Engineer: The target is the copper chaperone CopZ from Actinomycetes: MSNTQSFTVEGMSCSHCENAIIKEVGKLEGVSGIHVSAQEGTLVIDSMGSASVADVISAVDEAGFDASAS

The starting design is a 92-residue minibinder: SMRRRLERAHRRFVRLKAEIRRESSDPELRGVQDHLERVLRKAIAQADRLSEAQIRRRVQAQADDVKEVLREKMPGRAPEFIRRIDEIVDLL

The two are predicted to dock like this:
């Protein structure tokens, strides 16, 4: 069963920002879908349950942004 | 120290960002510039927690993104601005 997690991401302003987040979040084990919108400031993750909220926040930090669960 | 080098790099990049923005208002270029500045600011705040190698990797990755968009959006000016970005990264 996959789980859907939603995040608000501060600081995104372009498609390169979206790609940076996709790259880092995509490294997380068990992530099956990544949906990011710089325009809305949102990140939605589909996973097999192995990626925690903390793991996602850390991946977004690696990309240079700040995420919070929504 | 790495923090002091990052502070110098940040100051120089803020000046370069202003120069680029005087020549272009392209939103994608503005976005990658803001992203690199954010990475520099976060690295300054995280300097005690991150290794020098981690910091260099994060900064270089975003510097490469800015260069890519410069080549796309400002091809006639990109070589000059890219040289300046390389000089900034070389501070680290």

How does it sit?

Analyst: Structures and binding effects here are all computed by a prediction model, not measured. The binder uses its second and third helices. Its Glu28, Val32 and Val69 gather around target His16, while its His35 rests against target Cys17 and Phe65. Further along, binder Arg38, Lys42, Arg49 and Arg58 form salt bridges with an acidic patch made of target Asp61, Glu62 and Asp66.

Engineer: What does the first trial, E28D + H35N + R58K, do?

Analyst: It is expected to reduce affinity greatly, and the model cannot place the binder reliably. Binder Glu28 had hydrogen-bonded to target His16, binder His35 to the backbone of target Ala63, and binder Arg58 had paired with target Asp61 and Glu62. Each replacement is smaller and may fall short, but their effects cannot be separated.

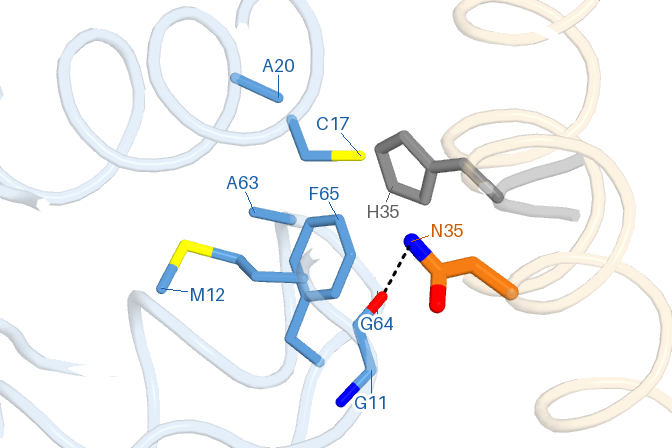
Binder swap H35N near target Cys17, Ala63 and Phe65, with the old side chain gray, the new one orange and target residues blue. These views use one predicted model apiece and draw its polar contacts as dashes; the description keeps to bonds found in a majority of the models.

Engineer: And R38Y + D65R + E68P?

Analyst: The predicted effect is strongly negative, with no dependable pose. Tyrosine cannot keep binder Arg38's salt bridge to target Asp66. Binder Asp65 and Glu68 only grazed target His16, though proline could disrupt their helix.

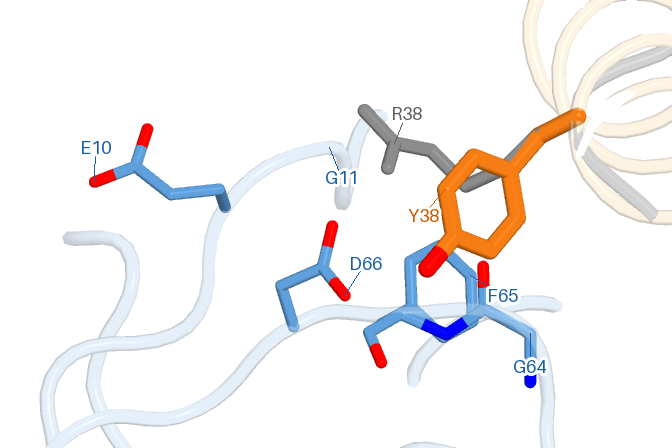
R38Y, overlaid on the earlier pose, near target Gly64, Phe65 and Asp66.

Engineer: What about R38W + D65R + V69A?

Analyst: This is far inferior by the score, and its placement is uncertain. Binder position 38 again loses its charge, and alanine offers target His16 less surface than binder Val69 did. Both this trial and the previous one include D65R, so the aromatic ring cannot take the blame alone.

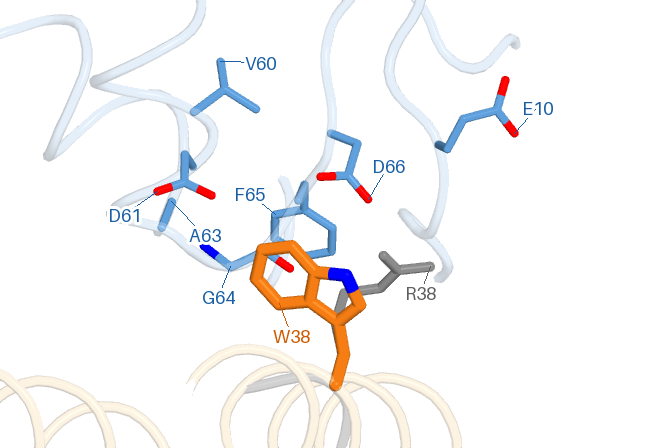
R38W, overlaid on the earlier pose, near target Gly64, Phe65 and Asp66.

Engineer: How does H35Y fare by itself?

Analyst: It is computed to be very unfavorable here. Binder His35 lay against target Cys17 and Phe65, and this design may not accommodate a longer ring there. With no trustworthy pose, the contacts cannot settle that.

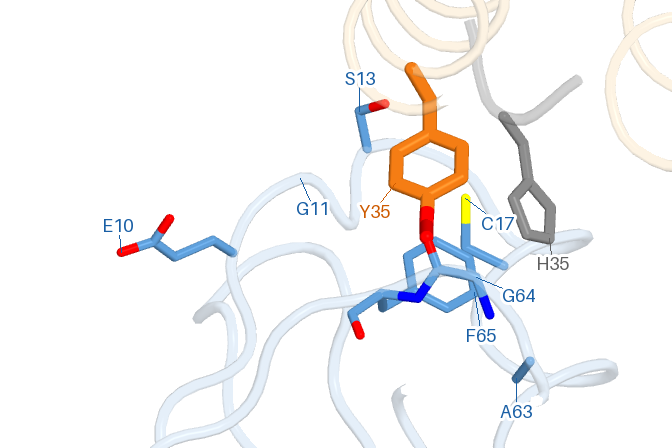
H35Y near target Cys17, Ala63 and Phe65.

Engineer: Next is P27K + E28Q + Q62N.

Analyst: A large drop in affinity is expected, and no clear binding arrangement emerges. Binder Pro27 had no consistent contact, and binder Gln62 only brushed target Ala20 and Ala63. Glutamine removes binder Glu28's charge beside target His16, but could still hydrogen-bond. The old contacts explain little of this.

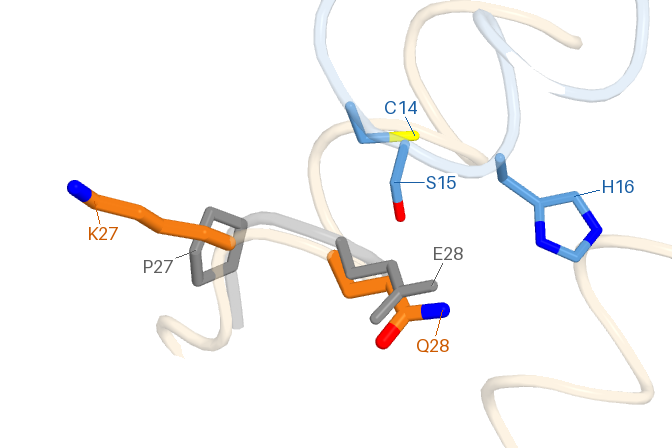
E28Q and P27K near target Cys14, Ser15 and His16.

Engineer: What happens with E28L + R38K + Q46R?

Analyst: The combination is far inferior by the score and cannot be positioned with confidence. Leucine cannot make binder Glu28's hydrogen bond to target His16, and the bond from binder Gln46 to target Asp61 is also at stake. Lysine keeps binder Arg38's charge but lacks its flat, hydrogen-bonding tip.

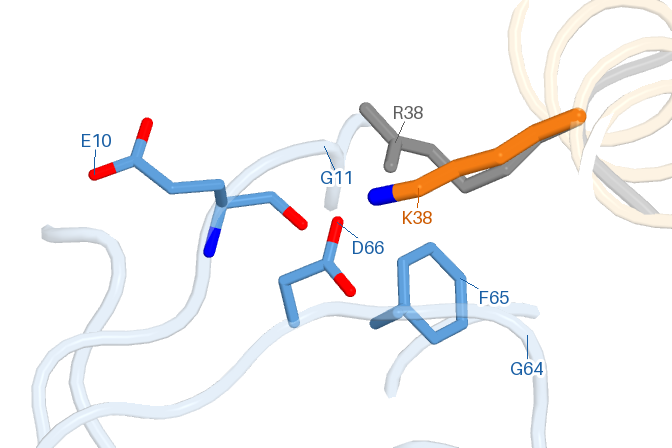
R38K, overlaid on the earlier pose, near target Gly64, Phe65 and Asp66.

Engineer: And K42R + A61R + Q62R?

Analyst: The predicted effect is strongly positive, and this becomes the current lead. Binder Arg42 keeps lysine's salt bridges to target Asp61 and Asp66, adds hydrogen bonds to the backbone of target Gly64 and Phe65, and now leans on Phe65. Arginine's broad tip suits a site where acids and exposed backbone lie together.

Binder Arg61, where alanine made no lasting contact, pairs with target Glu24 and Glu62, though it comes near the like-charged target Lys27. Binder Arg62 only skims target Ala20 and Ala63, and binder Asp65 settles against target His16. This trial cannot divide the credit among the swaps.

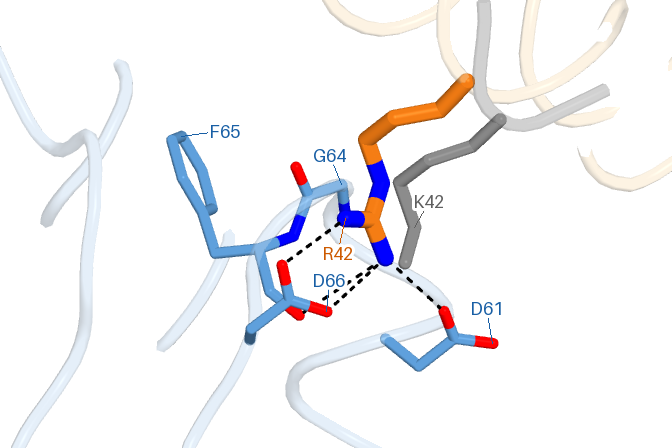
K42R near target Asp61, Gly64, Phe65 and Asp66.

Engineer: On that lead, what about G31V + V32E + D65E?

Analyst: These are computed to be highly unfavorable, leaving the pose unresolved. Binder Gly31 sat at the edge of target Ser13 and Cys14, where valine may not fit. Binder Val32 and Asp65 both lay against target His16, and the swaps make the first charged and the second longer.

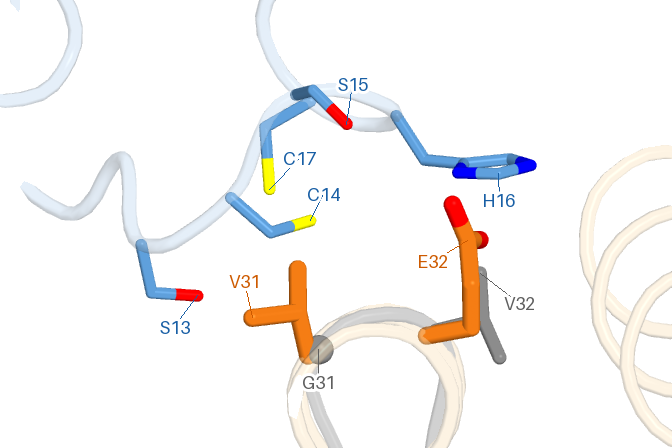
G31V and V32E, overlaid on the earlier pose, near target Ser13, Cys14 and His16.

Engineer: And G31D + V32P + R58T?

Analyst: They are expected to reduce affinity sharply, again without a credible pose. Aspartate adds bulk and charge near target Ser13, while proline may distort the binder helix facing target His16. Threonine cannot replace binder Arg58's salt bridges to target Asp61 and Glu62.

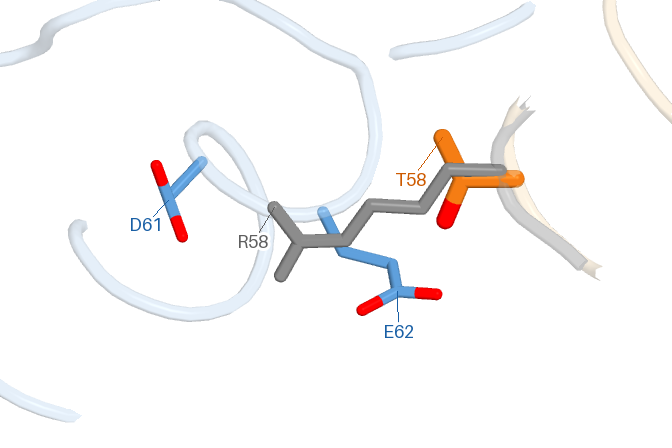
R58T, overlaid on the earlier pose, near target Asp61 and Glu62.

Engineer: What does H35Y do on the current lead?

Analyst: Here it is expected to enhance affinity, and it is carried forward. Binder Tyr35 retains histidine's contacts with target Cys17 and Phe65 and the hydrogen bond to the Ala63 backbone, while its larger ring also reaches target His16 and Ala20.

The same swap was very unfavorable in the starting design. Perhaps the added arginines hold the binder in a position where tyrosine fits. A swap's predicted value can depend on the rest of the sequence.

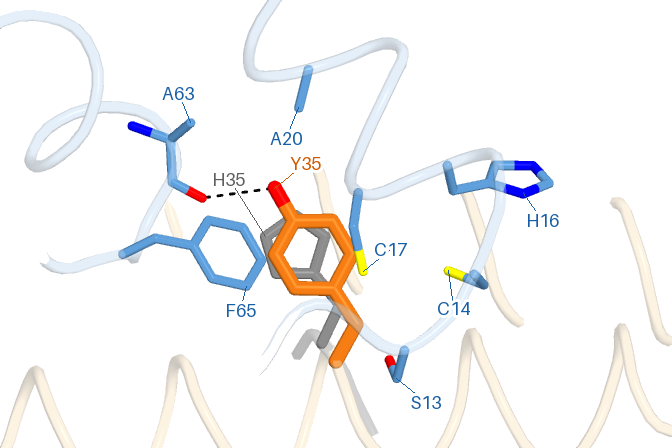
H35Y near target His16, Cys17, Ala20, Ala63 and Phe65.

Engineer: What about R62A?

Analyst: It is far inferior by the score. Binder Arg62 had only a faint contact with target Ala20 and Ala63, and alanine has no steady one. Binder Tyr35 loses touch with target His16, although binder Arg38, Arg42 and Arg58 pick up contacts. These shifts hardly explain so large a drop. Arg62 may support the local structure or add attraction toward the acidic patch.

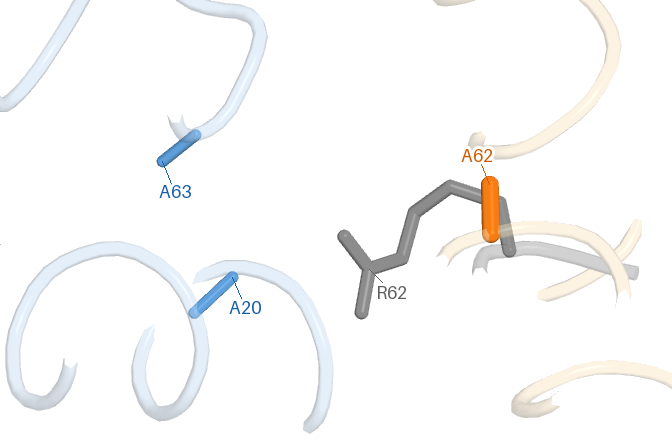
R62A near target Ala20 and Ala63.

Engineer: And R61S?

Analyst: The predicted effect is about neutral, so the lead keeps its arginine. Serine gives up binder Arg61's salt bridges to target Glu24 and Glu62, but also avoids target Lys27. Attraction and repulsion may roughly cancel, or exposed salt bridges may simply be worth little here.

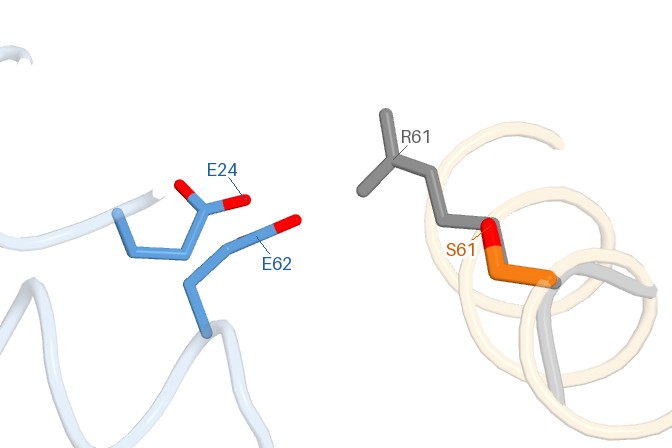
R61S near target Glu24 and Glu62.

Engineer: How does E28Q + G31Y + R42K fare?

Analyst: It is computed to be very unfavorable, with no reliable placement. In the current lead, binder Glu28 only grazes target Ser15 and His16, but binder Gly31 hydrogen-bonds through its backbone to target Ser13, an approach tyrosine could obstruct. Lysine may also forfeit binder Arg42's hydrogen bond to the target Gly64 backbone.

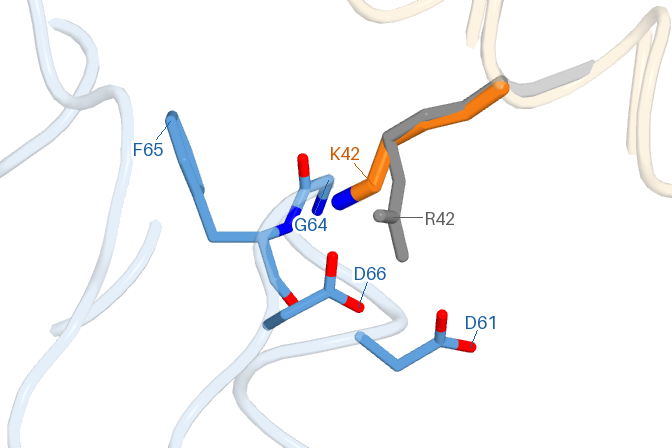
R42K, overlaid on the earlier pose, near target Asp61, Gly64, Phe65 and Asp66.

Engineer: Next is Y35W + R38F + R49F.

Analyst: The predicted effect is strongly negative, and the pose is uncertain. Tryptophan may be too wide for binder Tyr35's place among target His16, Cys17, Ala20 and Phe65. Phenylalanine can supply neither binder Arg38's hydrogen bonds, now to the backbone of target Glu10 and Gly64, nor binder Arg49's salt bridge to target Asp61.

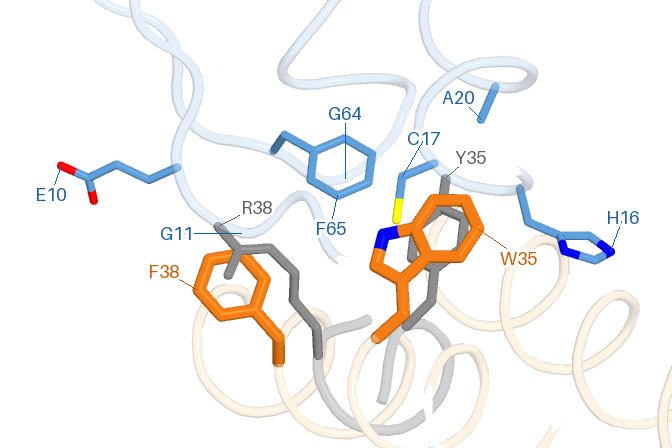
Y35W and R38F near target Glu10, Cys17, Gly64 and Phe65.

Engineer: What about E28S?

Analyst: It is expected to leave affinity essentially unchanged, and is not kept. Serine loses binder Glu28's marginal contact with target Ser15 and His16, which suggests this position contributes little in the current lead.

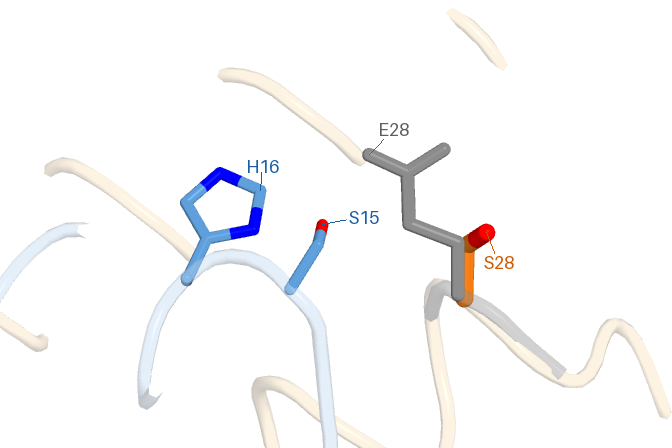
E28S near target Ser15 and His16.

Engineer: And R38N?

Analyst: This swap is inferior by the score. Binder Arg38 reached the backbone of target Glu10 and Gly64 and rested on target Phe65, whereas asparagine only brushes Gly64 and Phe65. Binder Glu28 moves against target His16 without making up the difference. Being polar seems insufficient at position 38, where length or charge probably matters too.

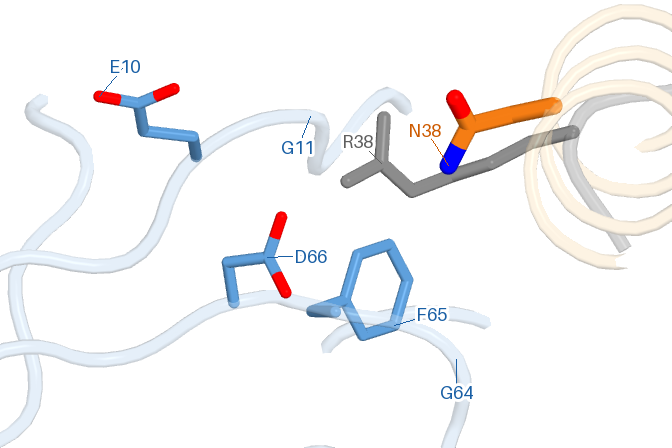
R38N near target Glu10, Gly64 and Phe65.

Engineer: What does E28G + R38T + R61A do?

Analyst: It is expected to reduce affinity greatly. None of the new residues keeps a steady target contact. Binder Gly31 also loses its hydrogen bond to target Ser13, though binder Arg58 gains one to the target Asp61 backbone. Since serine was tolerated at binder positions 28 and 61, losing Arg38 is the likeliest cause, but glycine could also loosen the helix.

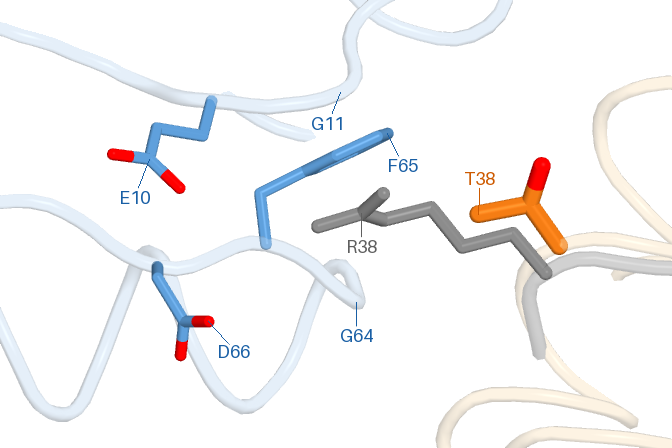
R38T near target Glu10, Gly64 and Phe65.

Engineer: Which design is best overall?

Analyst: The one carrying H35Y + K42R + A61R + Q62R. It is far superior to the start by the score, and its interface is predicted with confidence.

Its sequence is: SMRRRLERAHRRFVRLKAEIRRESSDPELRGVQDYLERVLRRAIAQADRLSEAQIRRRVQRRADDVKEVLREKMPGRAPEFIRRIDEIVDLL

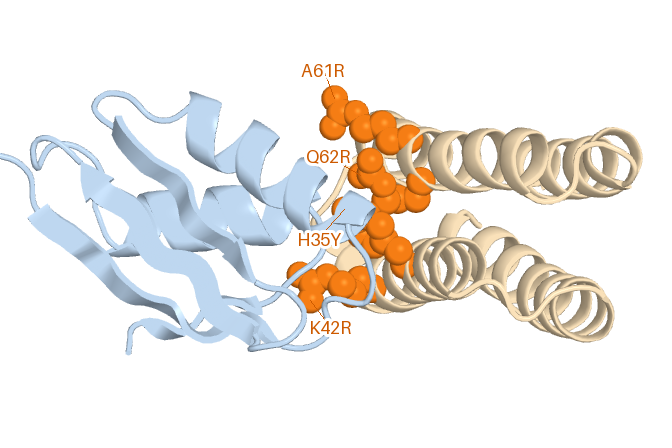
The final complex, with the target pale blue, the binder pale orange and side chains that differ from the start as orange spheres.

Engineer: So what does this target want from a binder?

Analyst: The predictions favor positive side chains facing target Asp61, Glu62 and Asp66. Binder Arg42, Arg49, Arg57 and Arg58 serve that patch, helped by a hydrogen bond from Gln46. Arginine looks especially suited to binder positions 38 and 42, where it also reaches exposed target backbone and lies against target Phe65. Binder Arg62 is favored over alanine despite its scant contact.

With the added arginines present, tyrosine is favored at binder position 35, spanning target His16, Cys17, Ala20 and Phe65. Nearby, binder Gly31 approaches target Ser13, and binder Val32 and Asp65 flank target His16. Binder positions 28 and 61 each tolerate serine.

The clearest things to avoid are shortening binder Arg38 or Arg62, and introducing Tyr35 without its supporting swaps. The predictions also discourage bulk at binder position 31, proline within the contacting helices and removing charge opposite the acidic patch, though that evidence comes only from combined swaps.